Scientist: The target is the CRISPR-associated endonuclease Cas1 from Planktothrix, or possibly one domain of it: MISLHPSPTDPINSLLSLGYTLLSQNVCSFIELAGLHTHFGNLHVPRDNHPALVSDLMEEFRAQIVDSFVSYLVNSKILLLEDFTSPDELGGVYLQPDALKKYLKHWEEKLYSEVTHPQTGYKVSLRRCIELQVREYIAALMGEVEVYRPMIWKN

The starting design is a 75-residue minibinder: MSEEEIIEELKEEFEEKRETLKELVKKNNDKEAEELEEIFERVYVRIQRSGDDEDQIRALQTFIAYLSNFIEELQ

Every structure and outcome we discuss is computed, not measured.

The binder's Glu32 lies near a like charge, target Asp98. Going by the predictions, should Glu32 to Asp be avoided?

Colleague: Not necessarily; it's about neutral, and the starting design remains the parent, our best so far. The mutant cannot be placed reliably on the target. Aspartate keeps the negative charge, so any repulsion probably persists.

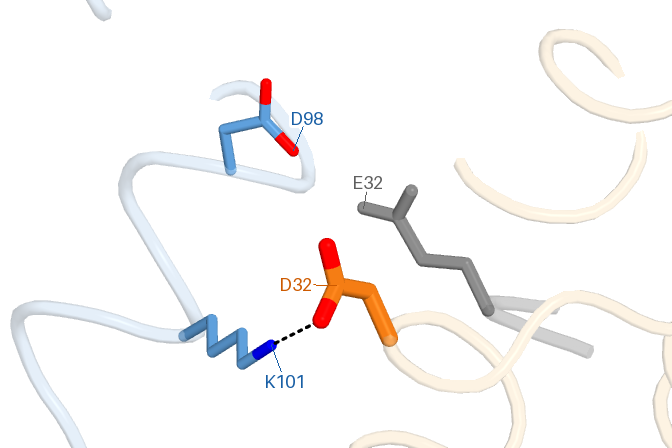
Glu32 to Asp near target Asp98 and Lys101, with the old side chain gray, the new one orange and target residues blue. Only one of the repeated predictions is pictured each time, with dashes for its possible hydrogen bonds; the discussion ignores those that don't recur across predictions.

Scientist: Binder Tyr66 rests against target Tyr94, Leu95 and Leu100 and hydrogen-bonds to Leu95's backbone. Is predicted binding lower or higher after Tyr66 to Ala with Glu32 to Phe?

Colleague: Lower, with no dependable binding geometry. Alanine lacks both the ring and the hydroxyl behind those contacts, a plausible cause, though Phe32 could contribute.

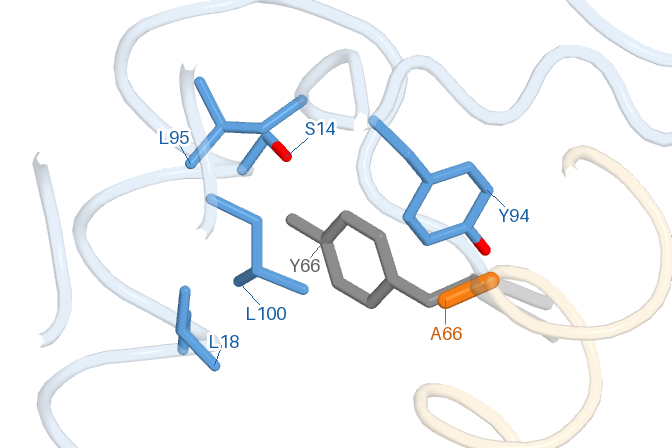
Tyr66 to Ala, with target Tyr94, Leu95 and Leu100.

Scientist: Binder Phe70 touches target Pro97. Is modelled complex formation favoured or disfavoured by Phe70 to Trp plus Glu32 to Tyr?

Colleague: Disfavoured, and the new contacts are uncertain. Tryptophan may be too bulky beside that proline, but the two replacements can't be separated.

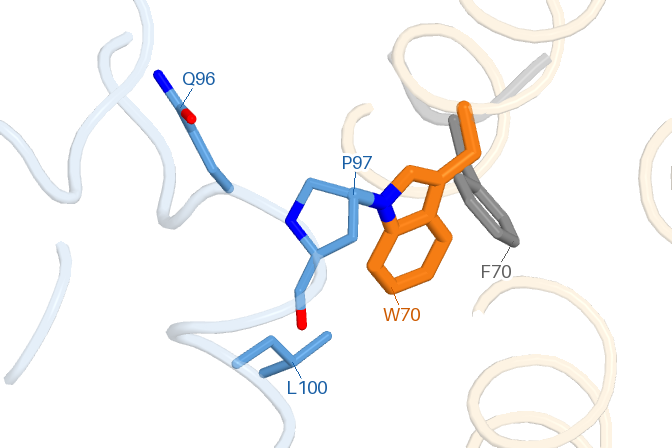
Phe70 to Trp, with target Gln96, Pro97 and Leu100.

Scientist: Binder Phe63 meets target Leu18, and Tyr66 has that backbone hydrogen bond. Tell me whether Phe63 to Asn with Tyr66 to Phe raises, lowers or preserves predicted binding.

Colleague: It lowers it, leaving the binder's placement unclear. One replacement makes a hydrophobic contact polar and the other removes the bonding hydroxyl, so either could be responsible.

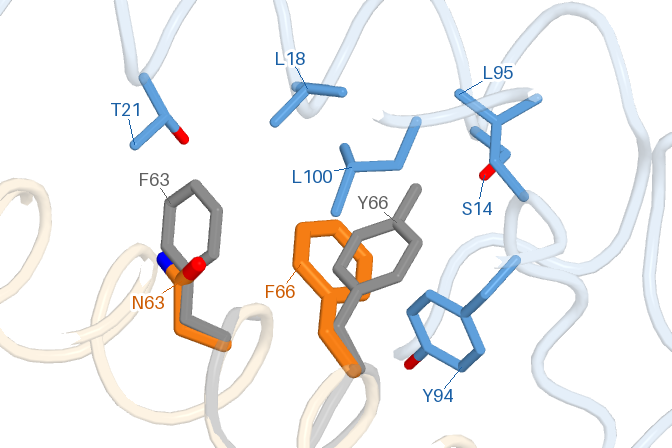
Tyr66 to Phe and Phe63 to Asn, with target Leu18, Tyr94 and Leu95.

Scientist: Binder Arg49 lies against the target's Glu32, while binder Ala59 grazes target Thr21 and Gln25. Should Arg49 to Glu with Ala59 to Thr be avoided?

Colleague: Not necessarily; the pair is predicted to be neutral, so the parent stays. Reversing a charge beside a glutamate might seem costly, and without a trustworthy structure the tolerance is unexplained.

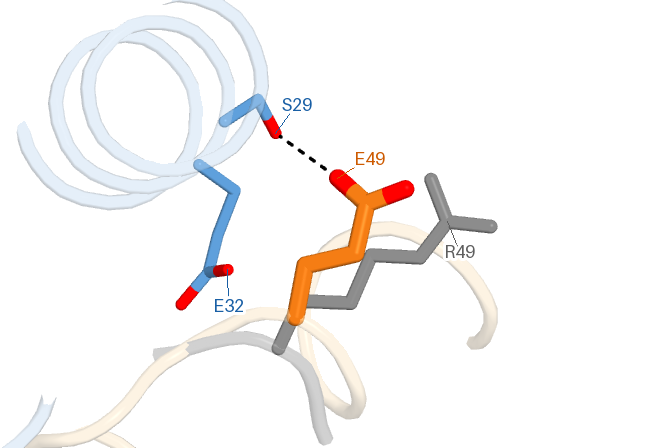
Arg49 to Glu, with target Ser29 and Glu32.

Scientist: Binder Leu36 contacts target Pro97 and Lys101, and binder Gln61 only brushes target Leu4 and His5. Is computed binding lower or higher after Leu36 to Met and Gln61 to Lys?

Colleague: Higher, and this mutant becomes the parent. Met36 keeps the Lys101 contact, while Lys61 has no consistent partner. Elsewhere, binder Phe40 gains target Leu100, binder Asp55 gains target Cys28, and binder Arg46 trades target Gln25 for a salt bridge to Glu108. Binder Ile39 loses target Leu104. Flexible, unbranched methionine may let the second helix settle differently, although neither replacement is tested alone.

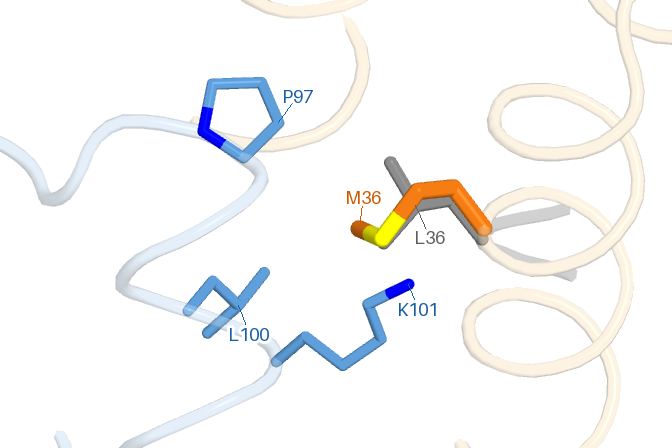
Leu36 to Met, with target Pro97, Leu100 and Lys101.

Scientist: Ile6, in the binder's first helix, hardly reaches target Ile2. Do the predictions have complex formation favoured or disfavoured by Ile6 to His?

Colleague: Neither; it is essentially unaffected, and the parent keeps Ile6. His6 finds no lasting contact, though binder Met36 and Asp55 pick up packing against target Leu100 and Ser24, respectively. Position 6 seems peripheral.

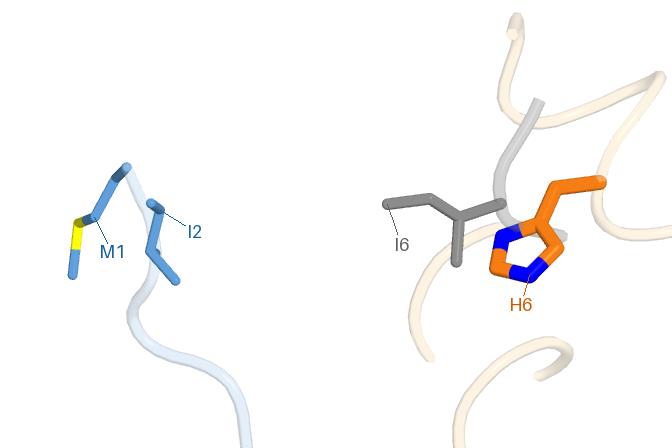
Ile6 to His, with target Met1 and Ile2.

Scientist: The parent's Ile39 leans on target Lys101. Does Ile39 to Ser raise, lower or preserve expected binding?

Colleague: It lowers it, and no reliable arrangement emerges. Small, polar serine probably cannot cover the hydrocarbon stretch of the lysine as isoleucine does.

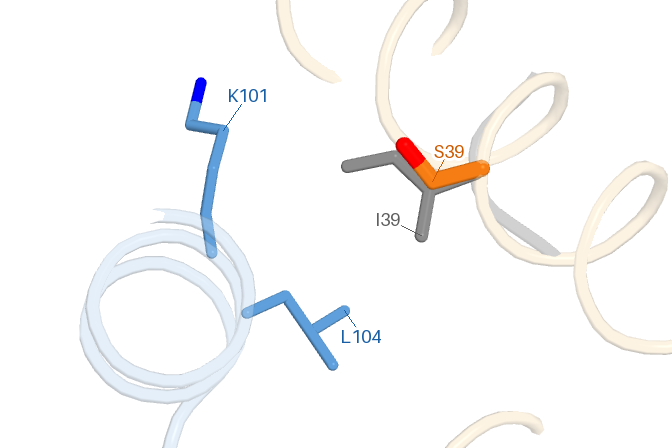
Ile39 to Ser, with target Lys101 and Leu104.

Scientist: Binder Phe63 now sits against target Leu18 and Leu22. Should Phe63 to Leu be avoided?

Colleague: Yes, predicted binding drops sharply, and the complex is poorly defined. Leucine is still hydrophobic, which suggests that the ring's size or flat shape matters here.

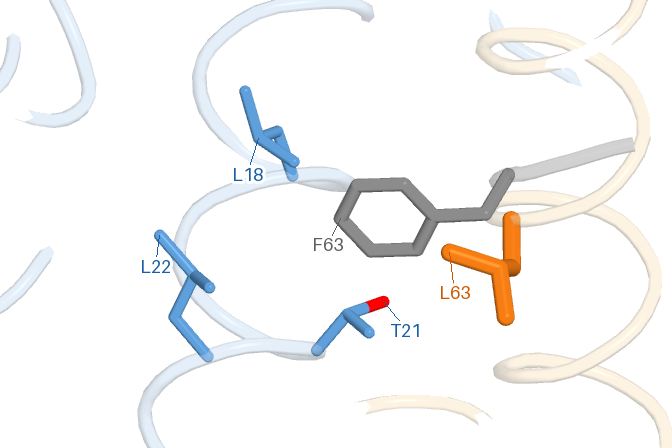
Phe63 to Leu, with target Leu18, Thr21 and Leu22.

Scientist: Ser50, in the binder's second helix, makes only glancing contact with target Gln25 and Cys28. Is modelled binding lower or higher after Ser50 to Asn?

Colleague: Much higher, so Asn50 joins the parent. It nestles against target Cys28 and hydrogen-bonds to that residue's backbone and to target Glu32 and His50. The longer amide, both donor and acceptor, likely reaches partners that serine cannot. The binder also shifts: its Glu3 meets target Leu4, and its Met36 adds target Leu100 and Leu104. The salt bridges from binder Glu35 to target Lys101 and binder Arg46 to target Glu108 disappear, as does binder Asp55's contact with target Cys28.

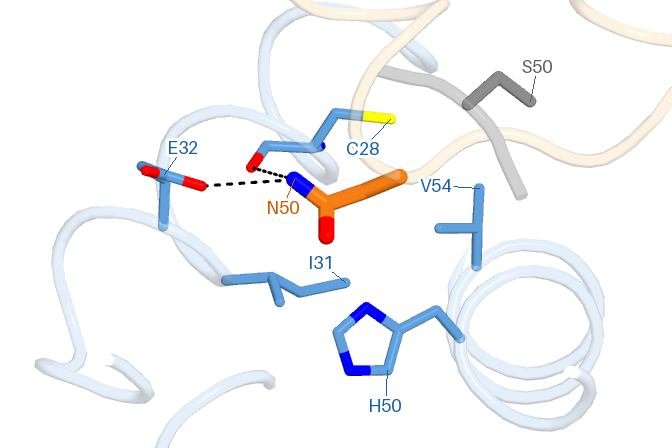
Ser50 to Asn, with target Cys28, Glu32 and His50.

Scientist: Binder Asn50 holds that network, and Ala65 adjoins target Tyr94. Is computed complex formation favoured or disfavoured by Asn50 to Tyr with Ala65 to Gly?

Colleague: Strongly disfavoured, with no credible placement. Tyrosine probably cannot reproduce the amide's bonds, while glycine removes a methyl group and may loosen the third helix. Both could matter.

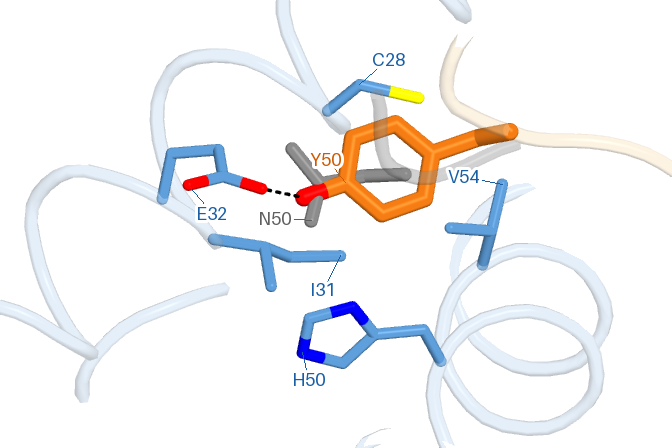
Asn50 to Tyr, with target Cys28, Glu32 and His50.

Scientist: Since the shift, binder Phe63 rests on target Thr21. Tell me whether Phe63 to Ile raises, lowers or preserves predicted binding.

Colleague: It lowers it greatly, and the contacts can't be assigned. As with leucine, a smaller branched side chain seems a poor substitute for the ring.

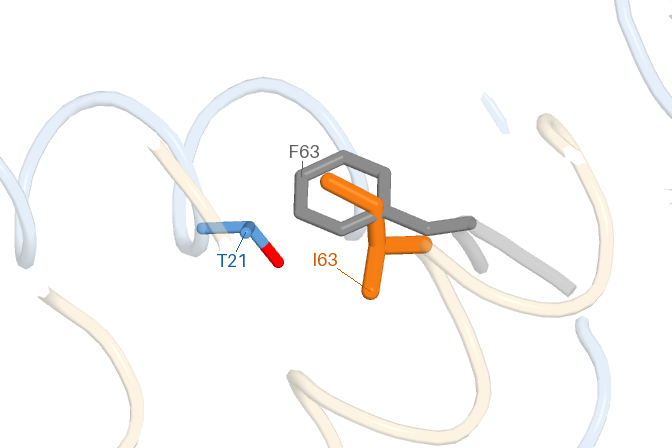
Phe63 to Ile, with target Thr21.

Scientist: Binder Ile47 covers target Thr21, Ser24 and Gln25, and binder Glu54 touches target His5. Should Ile47 to Ala with Glu54 to Pro be avoided?

Colleague: Yes, expected binding falls steeply, and the geometry is uncertain. Alanine could leave a gap against the target helix, and proline could disturb the start of the binder's third helix. Their shares are unknown.

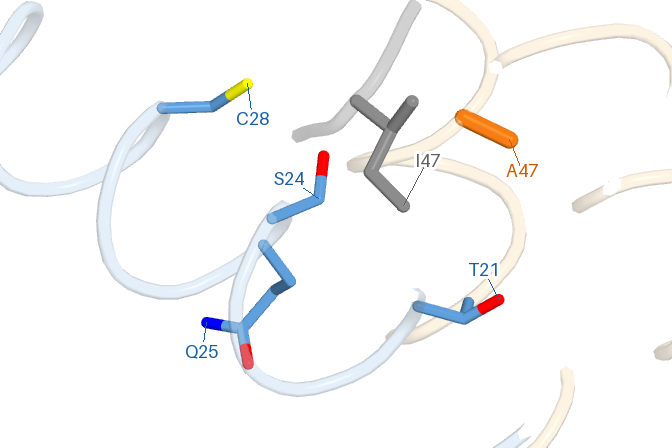
Ile47 to Ala, with target Thr21, Ser24 and Gln25.

Scientist: Binder Arg46 is back against target Gln25, while binder Asn69 skims target Thr85, Tyr94 and Leu95. Is predicted binding lower or higher after Arg46 to His and Asn69 to Val?

Colleague: Higher, and both pass into the parent. His46 contacts target Gln25 and Ser29, and Val69 fits against target Thr85 and Pro97. A compact polar ring may suit the first patch and a small hydrophobic group the second, but neither replacement can take sole credit.

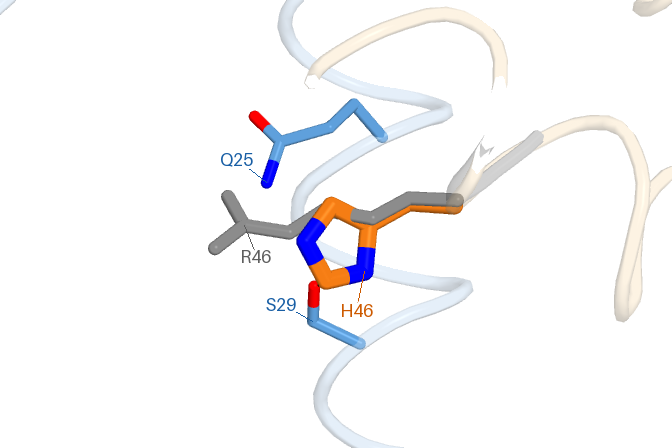
Arg46 to His, with target Gln25 and Ser29.

Scientist: Binder Arg49 now just grazes target Arg47. Is modelled complex formation favoured or disfavoured by Arg49 to Tyr?

Colleague: Heavily disfavoured, with no clear docking position. The arginine's faint contact doesn't explain so large a loss.

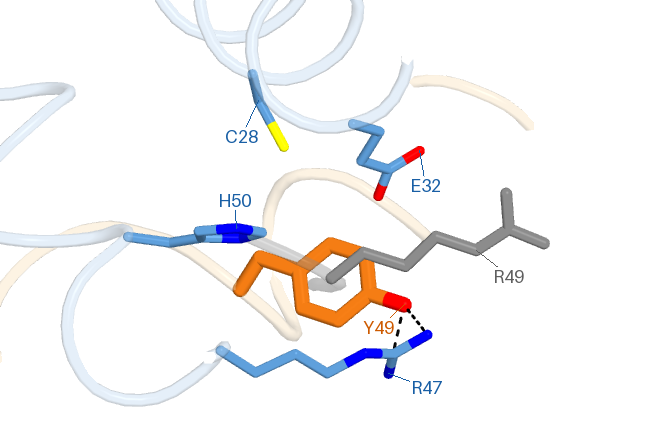
Arg49 to Tyr, with target Glu32, Arg47 and His50.

Scientist: Binder Met1 has no stable target partner, and binder Phe40 meets target Leu100. Does Met1 to Phe with Phe40 to Leu raise, lower or preserve computed binding?

Colleague: It lowers it substantially, leaving the interface unresolved. Leucine may fall short of Leu100, though an effect of Phe1 can't be excluded.

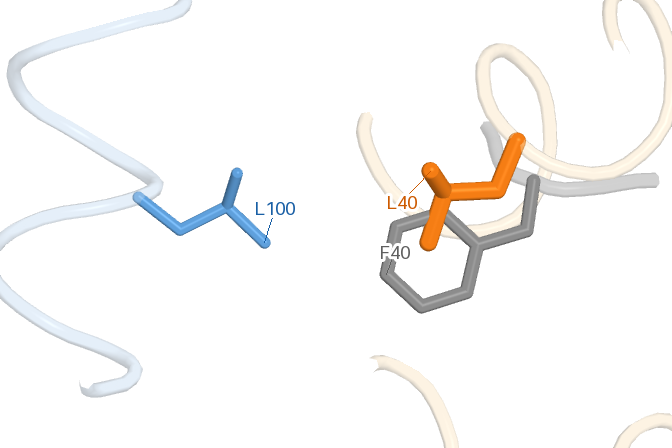
Phe40 to Leu, with target Leu100.

Scientist: Binder Ala59 lightly brushes target Thr21. Should Ala59 to Pro be avoided?

Colleague: Yes, predicted binding is far weaker, with no dependable structure for the complex. Threonine is tolerated here in an earlier paired mutant, so the likely trouble is proline itself, which breaks backbone hydrogen bonding within a helix.

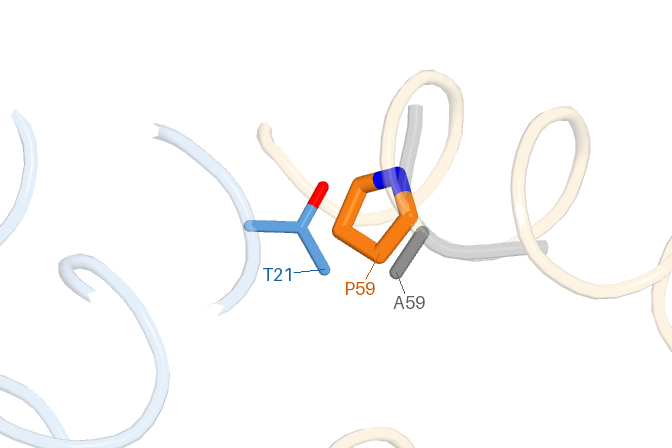
Ala59 to Pro, with target Thr21.

Scientist: Back at binder Arg49, with its marginal contact to target Arg47, is expected binding lower or higher after Arg49 to Trp?

Colleague: Much lower, and the placement is unreliable. Both aromatic replacements fare badly, whereas glutamate is neutral in a pair on the starting design. Bulky rings may therefore be the problem, but the contacts don't show why.

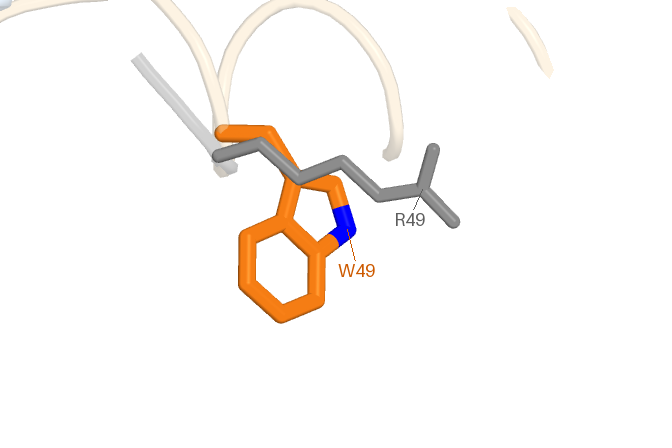
Arg49 to Trp, with no target residue close enough to be drawn.

Scientist: Binder Ile47 lies on target Thr21 and Gln25, and binder Ile57 on target His5. Is predicted complex formation favoured or disfavoured by Ile47 to Tyr with Ile57 to Val?

Colleague: Strongly disfavoured, with no trustworthy contacts to inspect. Tyrosine may crowd the target helix, and valine may lose touch with His5. Position 47 seems to need a medium-sized residue, though neither replacement there is tested alone.

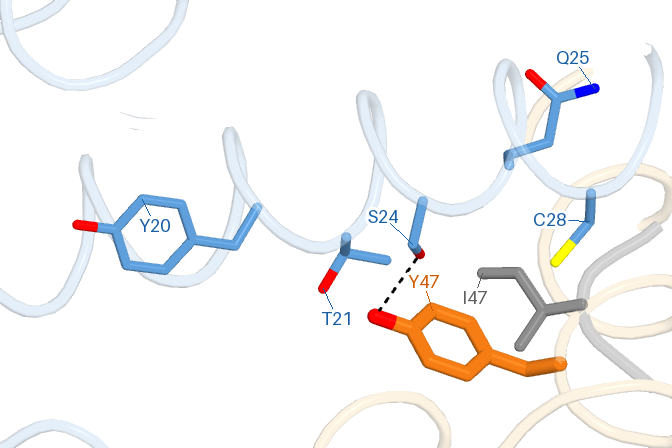
Ile47 to Tyr, with target Thr21, Ser24 and Gln25.

Scientist: Which design is best overall?

Colleague: The one combining Leu36 to Met, Arg46 to His, Ser50 to Asn, Gln61 to Lys and Asn69 to Val. It is predicted to bind far better than the start, with a confidently modelled interface: MSEEEIIEELKEEFEEKRETLKELVKKNNDKEAEEMEEIFERVYVHIQRNGDDEDQIRALKTFIAYLSVFIEELQ

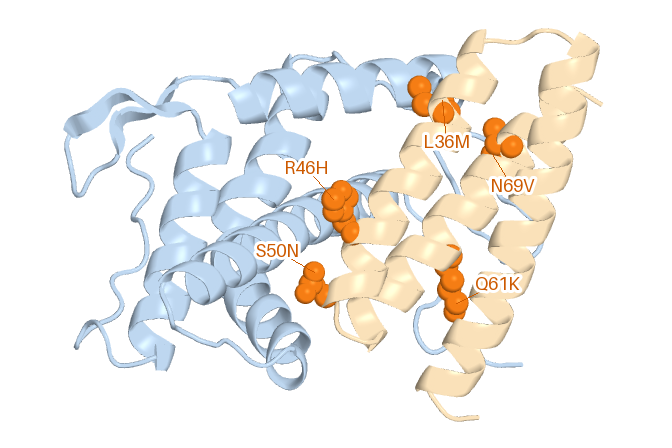
The whole final complex, with the target pale blue, the binder pale orange and side chains that differ from the start as orange spheres.

Scientist: What does this target want from a binder?

Colleague: The predictions favour a polar anchor and well-fitted hydrophobic packing along the binder's second and third helices. The anchor, and the clearest single gain, is Asn50, hydrogen-bonded to target Cys28, Glu32 and His50. Nearby, binder Ile47 and an aromatic Phe63 cover target Thr21, while a compact His46 meets target Gln25 and Ser29.

The target's stretch from Tyr94 to Leu104 takes hydrophobic and aromatic side chains: binder Met36, Phe40, Ala65, Val69, Phe70 and Tyr66, which adds a backbone hydrogen bond. Binder Glu54, Ile57 and Lys61 gather around target His5, the lysine now bonding to its backbone. Support for many of these comes only from contacts and paired replacements.

The predictions argue against smaller aliphatic residues at binder position 63, serine at 39, aromatic rings at 49 and proline at 59. Salt bridges appear more negotiable, since the modelled gain from Asn50 comes despite losing some.